The target is a bacterial phage head-tail adapter protein.

Target sequence: MDRSTPITLISETWAPDEYGVNQPTEAEHPAYANVRSVTRAEFFEGGRNGLNPELEFTVFFGDYSGERIVEYNGIRYTVYRTYQGRNDTIELYTERREGNG

Starting minibinder: SPELRRKVVEFLNKEPVLDELENFLKSLPGVEVERLSEGQVVGETDDLFVNIIAGALPKQGVYKVLVWFSPIVDGKIEPPDAVVRIYPLKNQ

Here is the predicted structure of the unmutated complex.
Amino acid sequence: MDRSTPITLISETWAPDEYGVNQPTEAEHPAYANVRSVTRAEFFEGGRNGLNPELEFTVFFGDYSGERIVEYNGIRYTVYRTYQGRNDTIELYTERREGNG
Amino acid sequence: SPELRRKVVEFLNKEPVLDELENFLKSLPGVEVERLSEGQVVGETDDLFVNIIAGALPKQGVYKVLVWFSPIVDGKIEPPDAVVRIYPLKNQ
């Protein structure tokens, strides 16, 4: 697996502001990933659940801290599913928040 | 339920490996447990989905556990929050 594509892993923490309204604080962590399109099966299963699956990112498990947002080429994706087999990598299945296509 | 989340977080203080986390989840009433791989276990109740990802990082000499807790509301799995633990590799 060639993990040579730079991405940014982004996590959010929520805390109340001075008015008691929860606001996010973002932390960014650069990583290298292999990037590929989700499979046809993943695309159709996600669509039935109201998701728009688009990309799979594979990163080192040591670099992943449960971030829910991936930024790639200036576009943000939301991680909706993860998978880790036996290797020291983790697969992040993501959707881009777009209108229907 | 908040009770399941609390129990899992407290159990993480024992620095468990994934097999121990799987057995712990199986010991809890009302939790449906599935081992998806050597590195991943999921658990589900009426109101919470738990995704546990864990493995050794031998070069760093540590074991890493990541748990996503996703509320289930009206049959839909909501966005998760994460708990991460890292502890030294050794006999448990």

All structures and binding outcomes described here are computed predictions, not measurements.

The first round makes the substitution p.Leu57Tyr in the binder's third strand, where leucine rests against the target's Gly62. Once this variant is adopted, the binder is predicted to bind more loosely, so the starting design remains the running best. The tyrosine variant has no reliable docked position. Its large, rigid ring may be hard to fit so near the target's backbone.

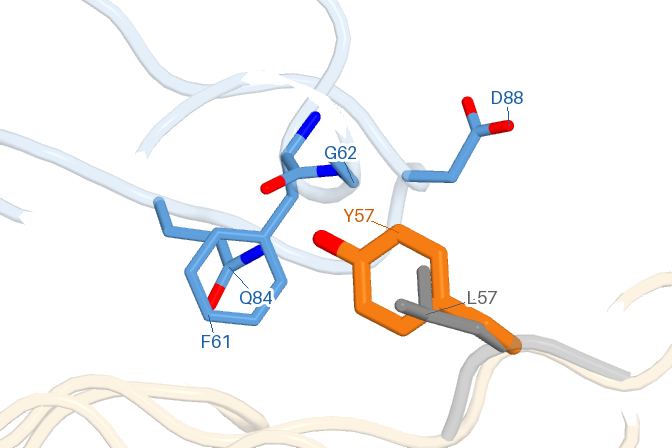
Substitution p.Leu57Tyr is overlaid on the earlier pose near target Phe61, Gly62, Gln84 and Asp88, with the old side chain gray, the new one orange and target residues blue. Only one of the repeated predictions is pictured each time, with dashes for its possible hydrogen bonds; the text goes by what most predictions agree on, which may be fewer bonds.

Round 2 tests p.Gly39Ser, at a loop glycine that grazes the target's Gln84. The substitution appears to impair predicted binding and is dropped. The model cannot place this variant with confidence. Glycine allows backbone angles and close approaches that other residues resist, and this loop may need that freedom.

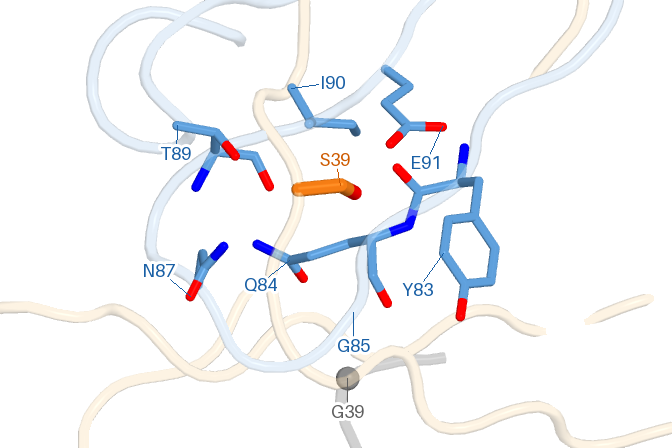
Substitution p.Gly39Ser is overlaid on the earlier pose near target Tyr83, Gln84, Gly85 and Glu91.

In round 3, p.Ser37Arg replaces a first-strand serine that lies against the target's Tyr83 and hydrogen-bonds to the backbone of Gln84. It yields a binder expected to grip the target far more firmly, and becomes the running best. Arginine keeps both contacts, packs against Gln84 and forms a salt bridge with the target's Glu91. Its length and positive charge probably let it use a partner beyond serine's reach. The binder's Gly39 and Asn51 also gain hydrogen bonds, to target Gln84 and Thr82 respectively, while its Leu66 leaves target Ser65 and Gly66.

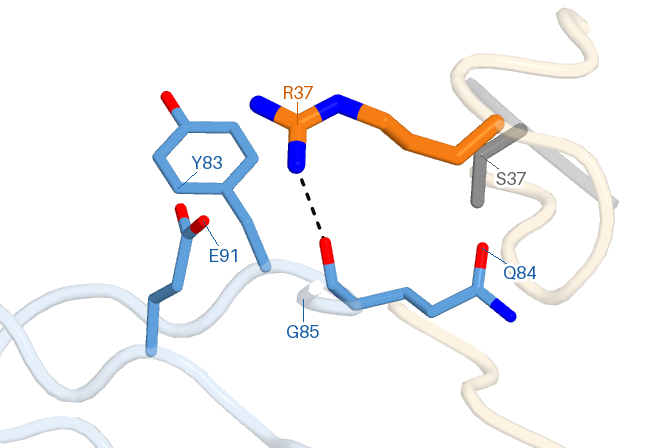
Substitution p.Ser37Arg is shown with target Tyr83, Gln84, Gly85 and Glu91.

Round 4 tries p.Leu57Phe, where the leucine now touches the target's Phe60 and Asp88. The variant looks like a worse binder in the prediction and is set aside. Phenylalanine meets target Phe60, Phe61 and Gly62 but leaves Asp88, and the binder's Gln60 loses its contact with Phe60. Together with the tyrosine result, this suggests that a smaller aliphatic side chain fits here better than a ring.

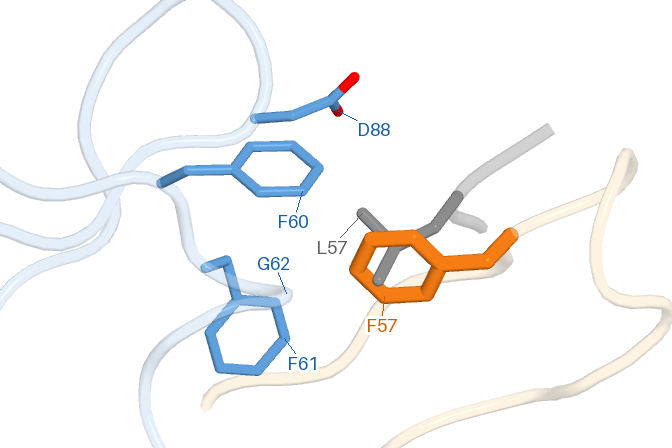
Substitution p.Leu57Phe is shown with target Phe60, Phe61, Gly62 and Asp88.

Round 5 introduces p.Gly39Ala, at the glycine whose backbone now hydrogen-bonds to the target's Gln84. Following this substitution, the binder is expected to bind far less tightly, so glycine stays. No dependable complex emerges. Since both alanine and serine fare poorly, the likely difficulty is having a side chain here at all.

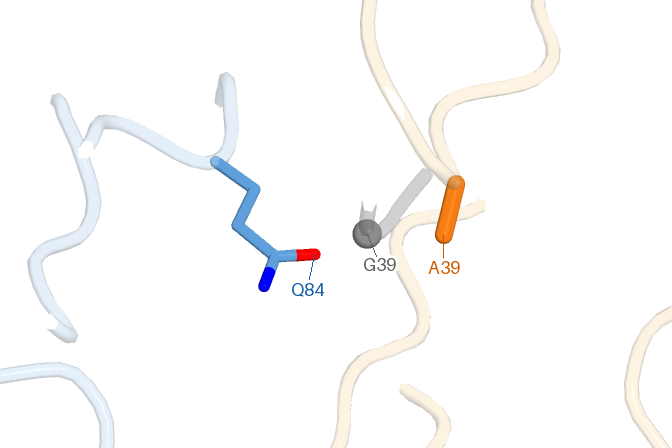
Substitution p.Gly39Ala is shown with target Gln84.

Round 6 makes p.Ile53Met in the third strand, where isoleucine nestles among the target's Phe61, Thr82, Tyr83, Gln84 and Ile90. The predicted binding call is weakened relative to the running best, which is retained. Methionine keeps these neighbors except Thr82. Although also hydrophobic, it is unbranched and flexible, and probably fills this site less snugly.

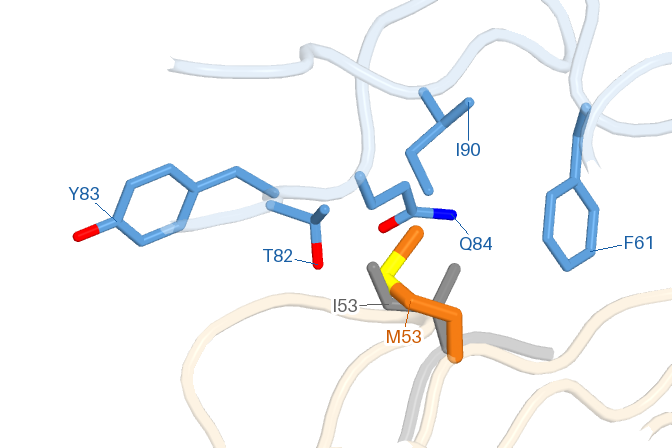
Substitution p.Ile53Met is shown with target Phe61, Thr82, Tyr83, Gln84 and Ile90.

In round 7, p.Leu36Phe alters a first-strand leucine that only brushes the target's Tyr83. With this variant adopted, the modelled binder holds the target more loosely, so leucine is kept. Phenylalanine does pack against Tyr83, and the contacts therefore do not explain the decline.

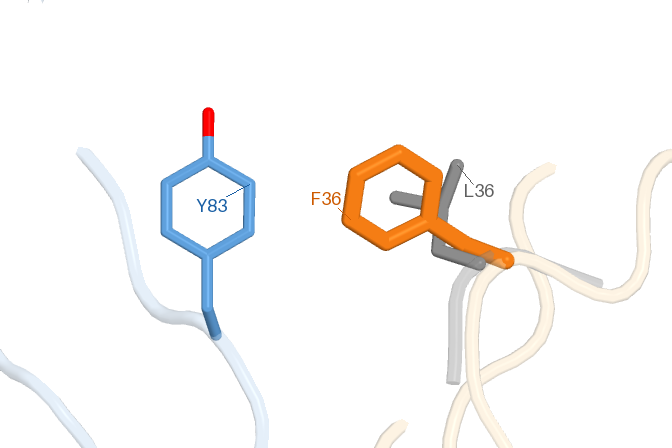
Substitution p.Leu36Phe is shown with target Tyr83.

Round 8 tests p.Leu28Gln, at a loop residue with no lasting contact with the target. The substitution appears to improve predicted binding and is carried forward. Glutamine also stays clear of the target, but the interface adjusts. The binder's Leu57, Trp68 and Pro80 gain contacts with target Gly62, Ile90 and Tyr80 respectively, while its Arg37 gives up Tyr83, the Gln84 hydrogen bond and the Glu91 salt bridge. The benefit is presumably indirect, and these mixed changes do not reveal its cause.

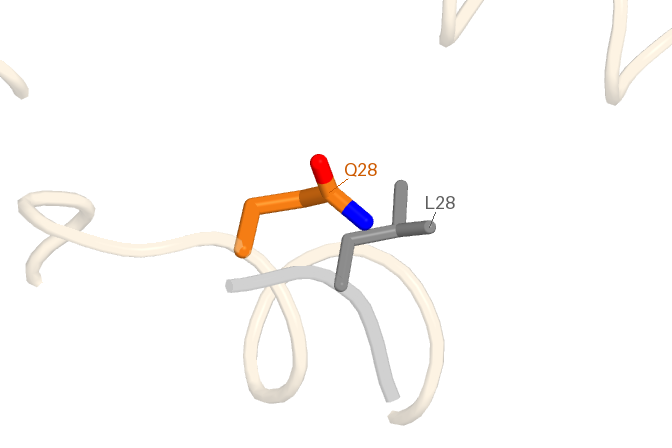
Substitution p.Leu28Gln is shown with no target residue close enough to draw.

Round 9 makes p.Trp68Gln in the fourth strand, where tryptophan lies against the target's Tyr64, Thr82 and Ile90. It yields a binder predicted to grip far less firmly than the running best, and is not kept. The variant's placement on the target is uncertain. Glutamine by itself may be unable to make up for the broad surface of the lost ring in this design.

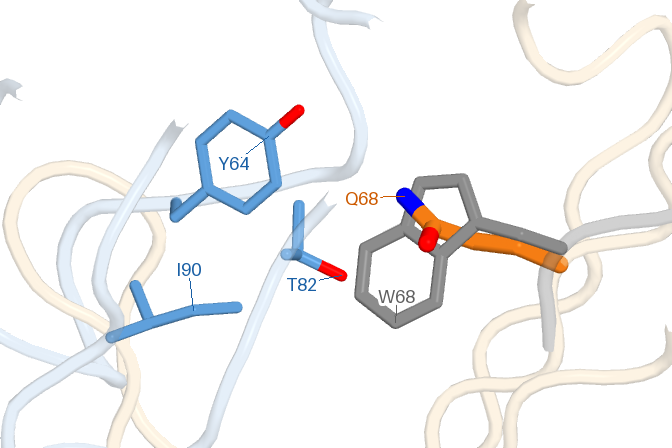
Substitution p.Trp68Gln is overlaid on the earlier pose near target Tyr64, Thr82 and Ile90.

In round 10, p.Val9Lys changes a first-helix valine that has no persistent target contact. The variant looks like a far worse binder in the model and is discarded. Lysine makes no steady contact either, yet the binder shifts on the target, separating its Leu57 from Gly62 and its Trp68 from Ile90. A charge in place of valine may disturb the packing that supports the binding face.

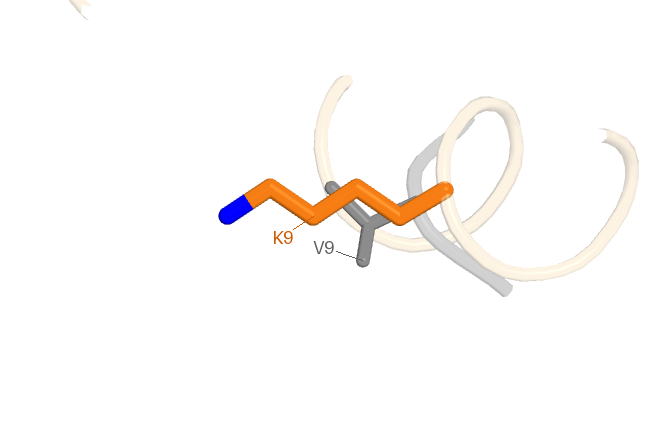
Substitution p.Val9Lys is shown with no target residue close enough to draw.

Round 11 combines p.Trp68Gln/p.Ala82Ser. The tryptophan touches target Tyr64, Thr82 and Ile90, while the fifth-strand alanine skims target Gly66. Following these substitutions, the binder is predicted to bind more tightly, and it becomes the running best. Its Gln68 packs against and hydrogen-bonds to the target's Thr82, and its Ser82 settles against Gly66. The binder's Arg37 recovers the contacts lost in round 8, although Leu57 leaves Gly62. Comparison with round 9 shows that serine changes the outcome when glutamine is present, perhaps by helping seat the strands so that the amide can meet Thr82. Serine's effect alone is untested.

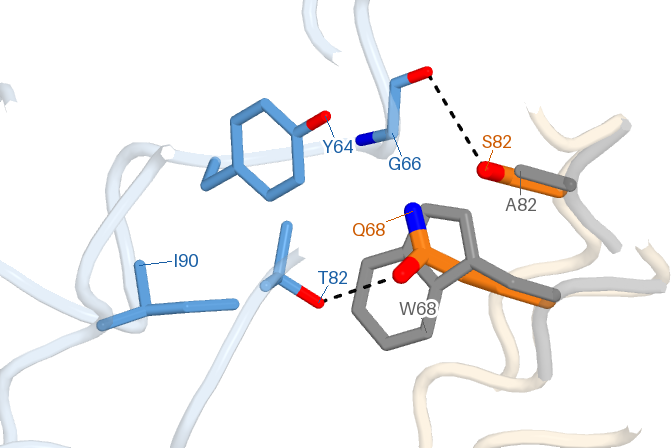
The pair p.Trp68Gln/p.Ala82Ser is shown with target Tyr64, Gly66, Thr82 and Ile90.

Round 12 tries p.Leu36Ile, where leucine now rests on the target's Tyr83. The predicted binding call is essentially unchanged, and the running best stands. Isoleucine makes the same contact, suggesting that this position accepts either aliphatic shape more readily than phenylalanine's ring.

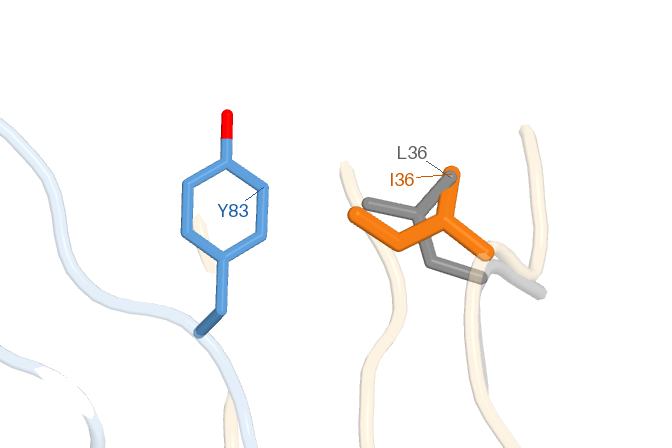
Substitution p.Leu36Ile is shown with target Tyr83.

Round 13 makes p.Lys64Tyr in the fourth strand. This lysine hydrogen-bonds to the backbone of the target's Phe61, Gly62 and Tyr64, and also leans on Phe61. Once the variant is adopted, the binder is expected to bind far more loosely, so lysine stays. No convincing docked arrangement is found. Lysine's charged tip can serve several backbone carbonyls at the end of the target's short helix, which a single tyrosine hydroxyl probably cannot.

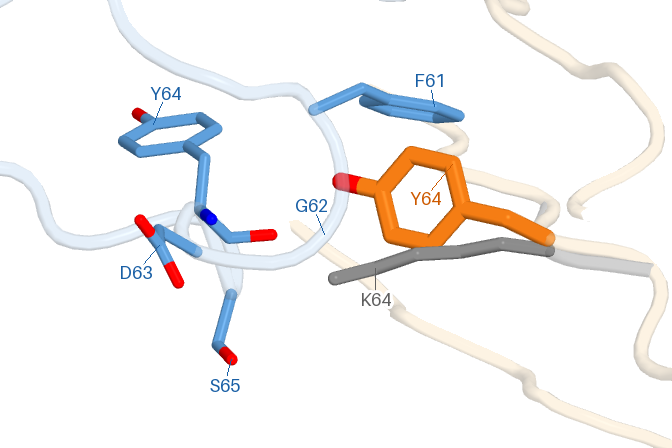
Substitution p.Lys64Tyr is overlaid on the earlier pose near target Phe61, Gly62, Asp63, Tyr64 and Ser65.

In round 14, p.Lys64Ala shortens the same lysine, with its hydrogen bonds to target Phe61, Gly62 and Tyr64. The substitution appears to impair predicted binding severely and is dropped. Again the model gives no trustworthy placement. Because a small residue fares badly too, the loss of lysine's bonding explains both results better than crowding does.

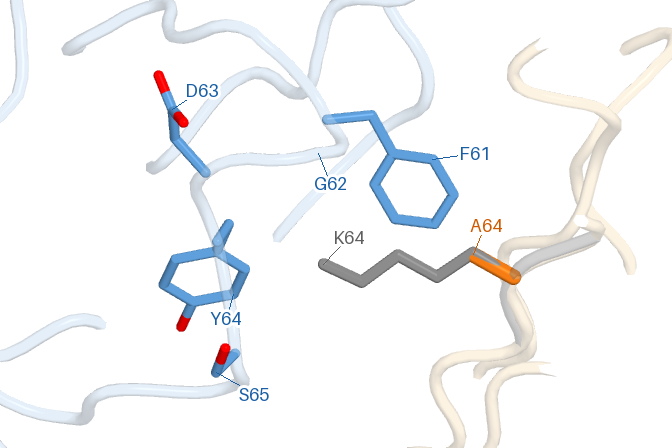
Substitution p.Lys64Ala is overlaid on the earlier pose near target Phe61, Gly62, Asp63, Tyr64 and Ser65.

Round 15 pairs p.Arg37Ser/p.Gln68Leu. The arginine engages target Tyr83, Gln84 and Glu91, and the glutamine hydrogen-bonds to target Thr82. The pair yields a binder computed to grip far less firmly, and neither substitution is kept. Its position on the target is unresolved. Serine cannot form the salt bridge and leucine's side chain cannot hydrogen-bond. Round 3 suggests that losing arginine contributes, but the two effects cannot be separated here.

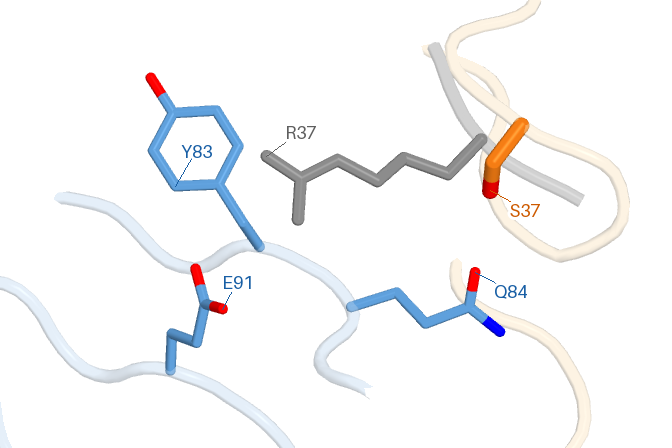
Substitution p.Arg37Ser is overlaid on the earlier pose near target Tyr83, Gln84 and Glu91.

Round 16 tests p.Arg37Glu/p.Ile53Arg, changing the arginine paired with target Glu91 and the isoleucine surrounded by target Phe61, Thr82, Tyr83, Gln84 and Ile90. In the prediction, the variant looks like a far worse binder, and the running best is retained. The binder's Glu37 still touches Tyr83 and Gln84 and hydrogen-bonds to Tyr83, but has no salt bridge. Its Arg53 bonds to the backbone of target Thr89 while losing Thr82 and Tyr83. Either an acid near Glu91 or a charge in a largely hydrophobic site could be responsible, or both.

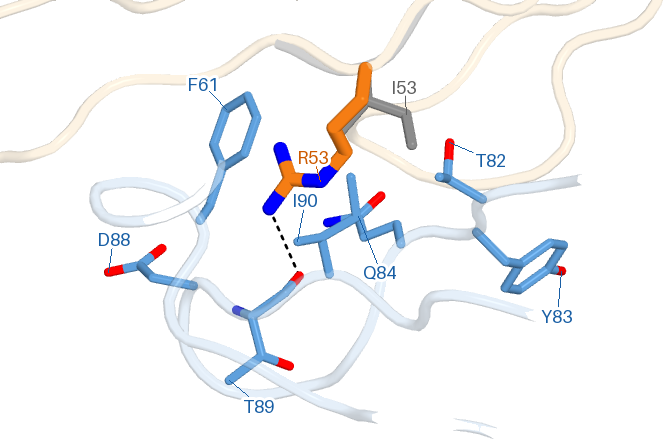
Substitution p.Ile53Arg is shown with target Phe61, Thr82, Tyr83, Gln84, Thr89 and Ile90.

In round 17, p.Phe49Met replaces a third-strand phenylalanine in marginal contact with the target's Arg81. Following this substitution, the binder is expected to bind about as tightly as the running best, which stays in place. Methionine packs against Arg81, but this apparently peripheral contact brings no clear gain.

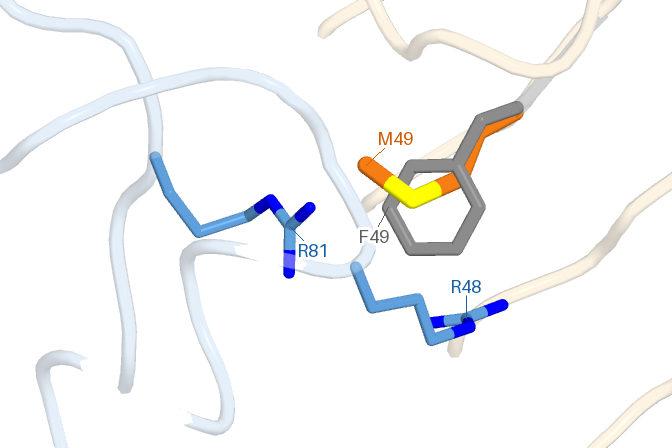
Substitution p.Phe49Met is shown with target Arg48 and Arg81.

Round 18 makes p.Pro58Phe, at a loop proline that lightly touches the target's Asp88. The predicted binding call is greatly weakened, and proline is kept. The variant cannot be docked with confidence. Proline may hold the loop in a shape that positions the neighboring Leu57, a restraint that bulky phenylalanine would not supply.

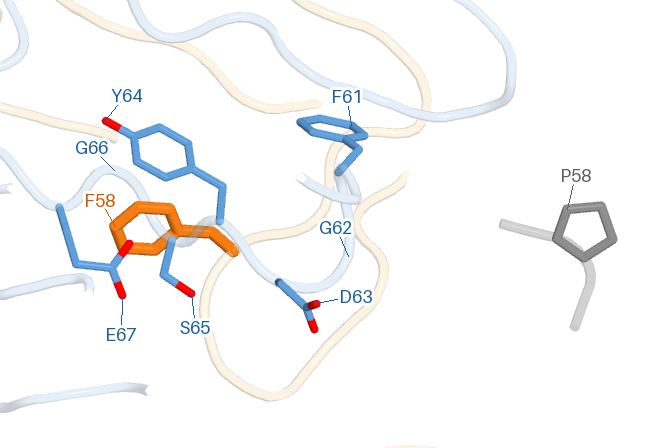
Substitution p.Pro58Phe is overlaid on the earlier pose near target Phe61, Gly62, Asp63, Tyr64 and Ser65.

The best design overall is that of round 11, carrying p.Leu28Gln/p.Ser37Arg/p.Trp68Gln/p.Ala82Ser. It is predicted to bind far better than the starting design, with a confidently modelled interface.

Final sequence: SPELRRKVVEFLNKEPVLDELENFLKSQPGVEVERLREGQVVGETDDLFVNIIAGALPKQGVYKVLVQFSPIVDGKIEPPDSVVRIYPLKNQ

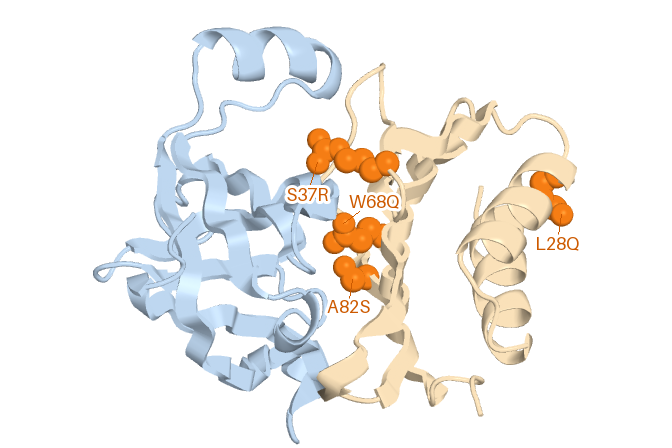
The final complex shows the target in pale blue and the binder in pale orange, with side chains that differ from the start as orange spheres.

The predictions favor a binder that engages both the target's Thr82 to Gln84 strand and its short helix around Phe61. Along the strand, they favor a long, positive Arg37 on the binder reaching target Glu91, a glycine at 39, and a branched, hydrophobic Ile53 between target Phe61 and Ile90. The binder's Gln40 and Asn51 add hydrogen bonds there, although neither was varied. Binder Gln68 suits target Thr82 when accompanied by Ser82, but is disfavored with alanine in that place. At the helix, they favor binder Lys64 bonding to the target's backbone, with Leu57 against Phe60 and Phe61 and proline at 58.

Elsewhere on the binder, the predictions accept leucine or isoleucine at 36 and phenylalanine or methionine at 49, and prefer Gln28 and Val9 away from the interface. They disfavor aromatic rings at 36, 57 and 58, even a small side chain at 39, methionine at 53, lysine at 9, and replacement of Lys64. Both paired substitutions that remove Arg37 are also strongly disfavored.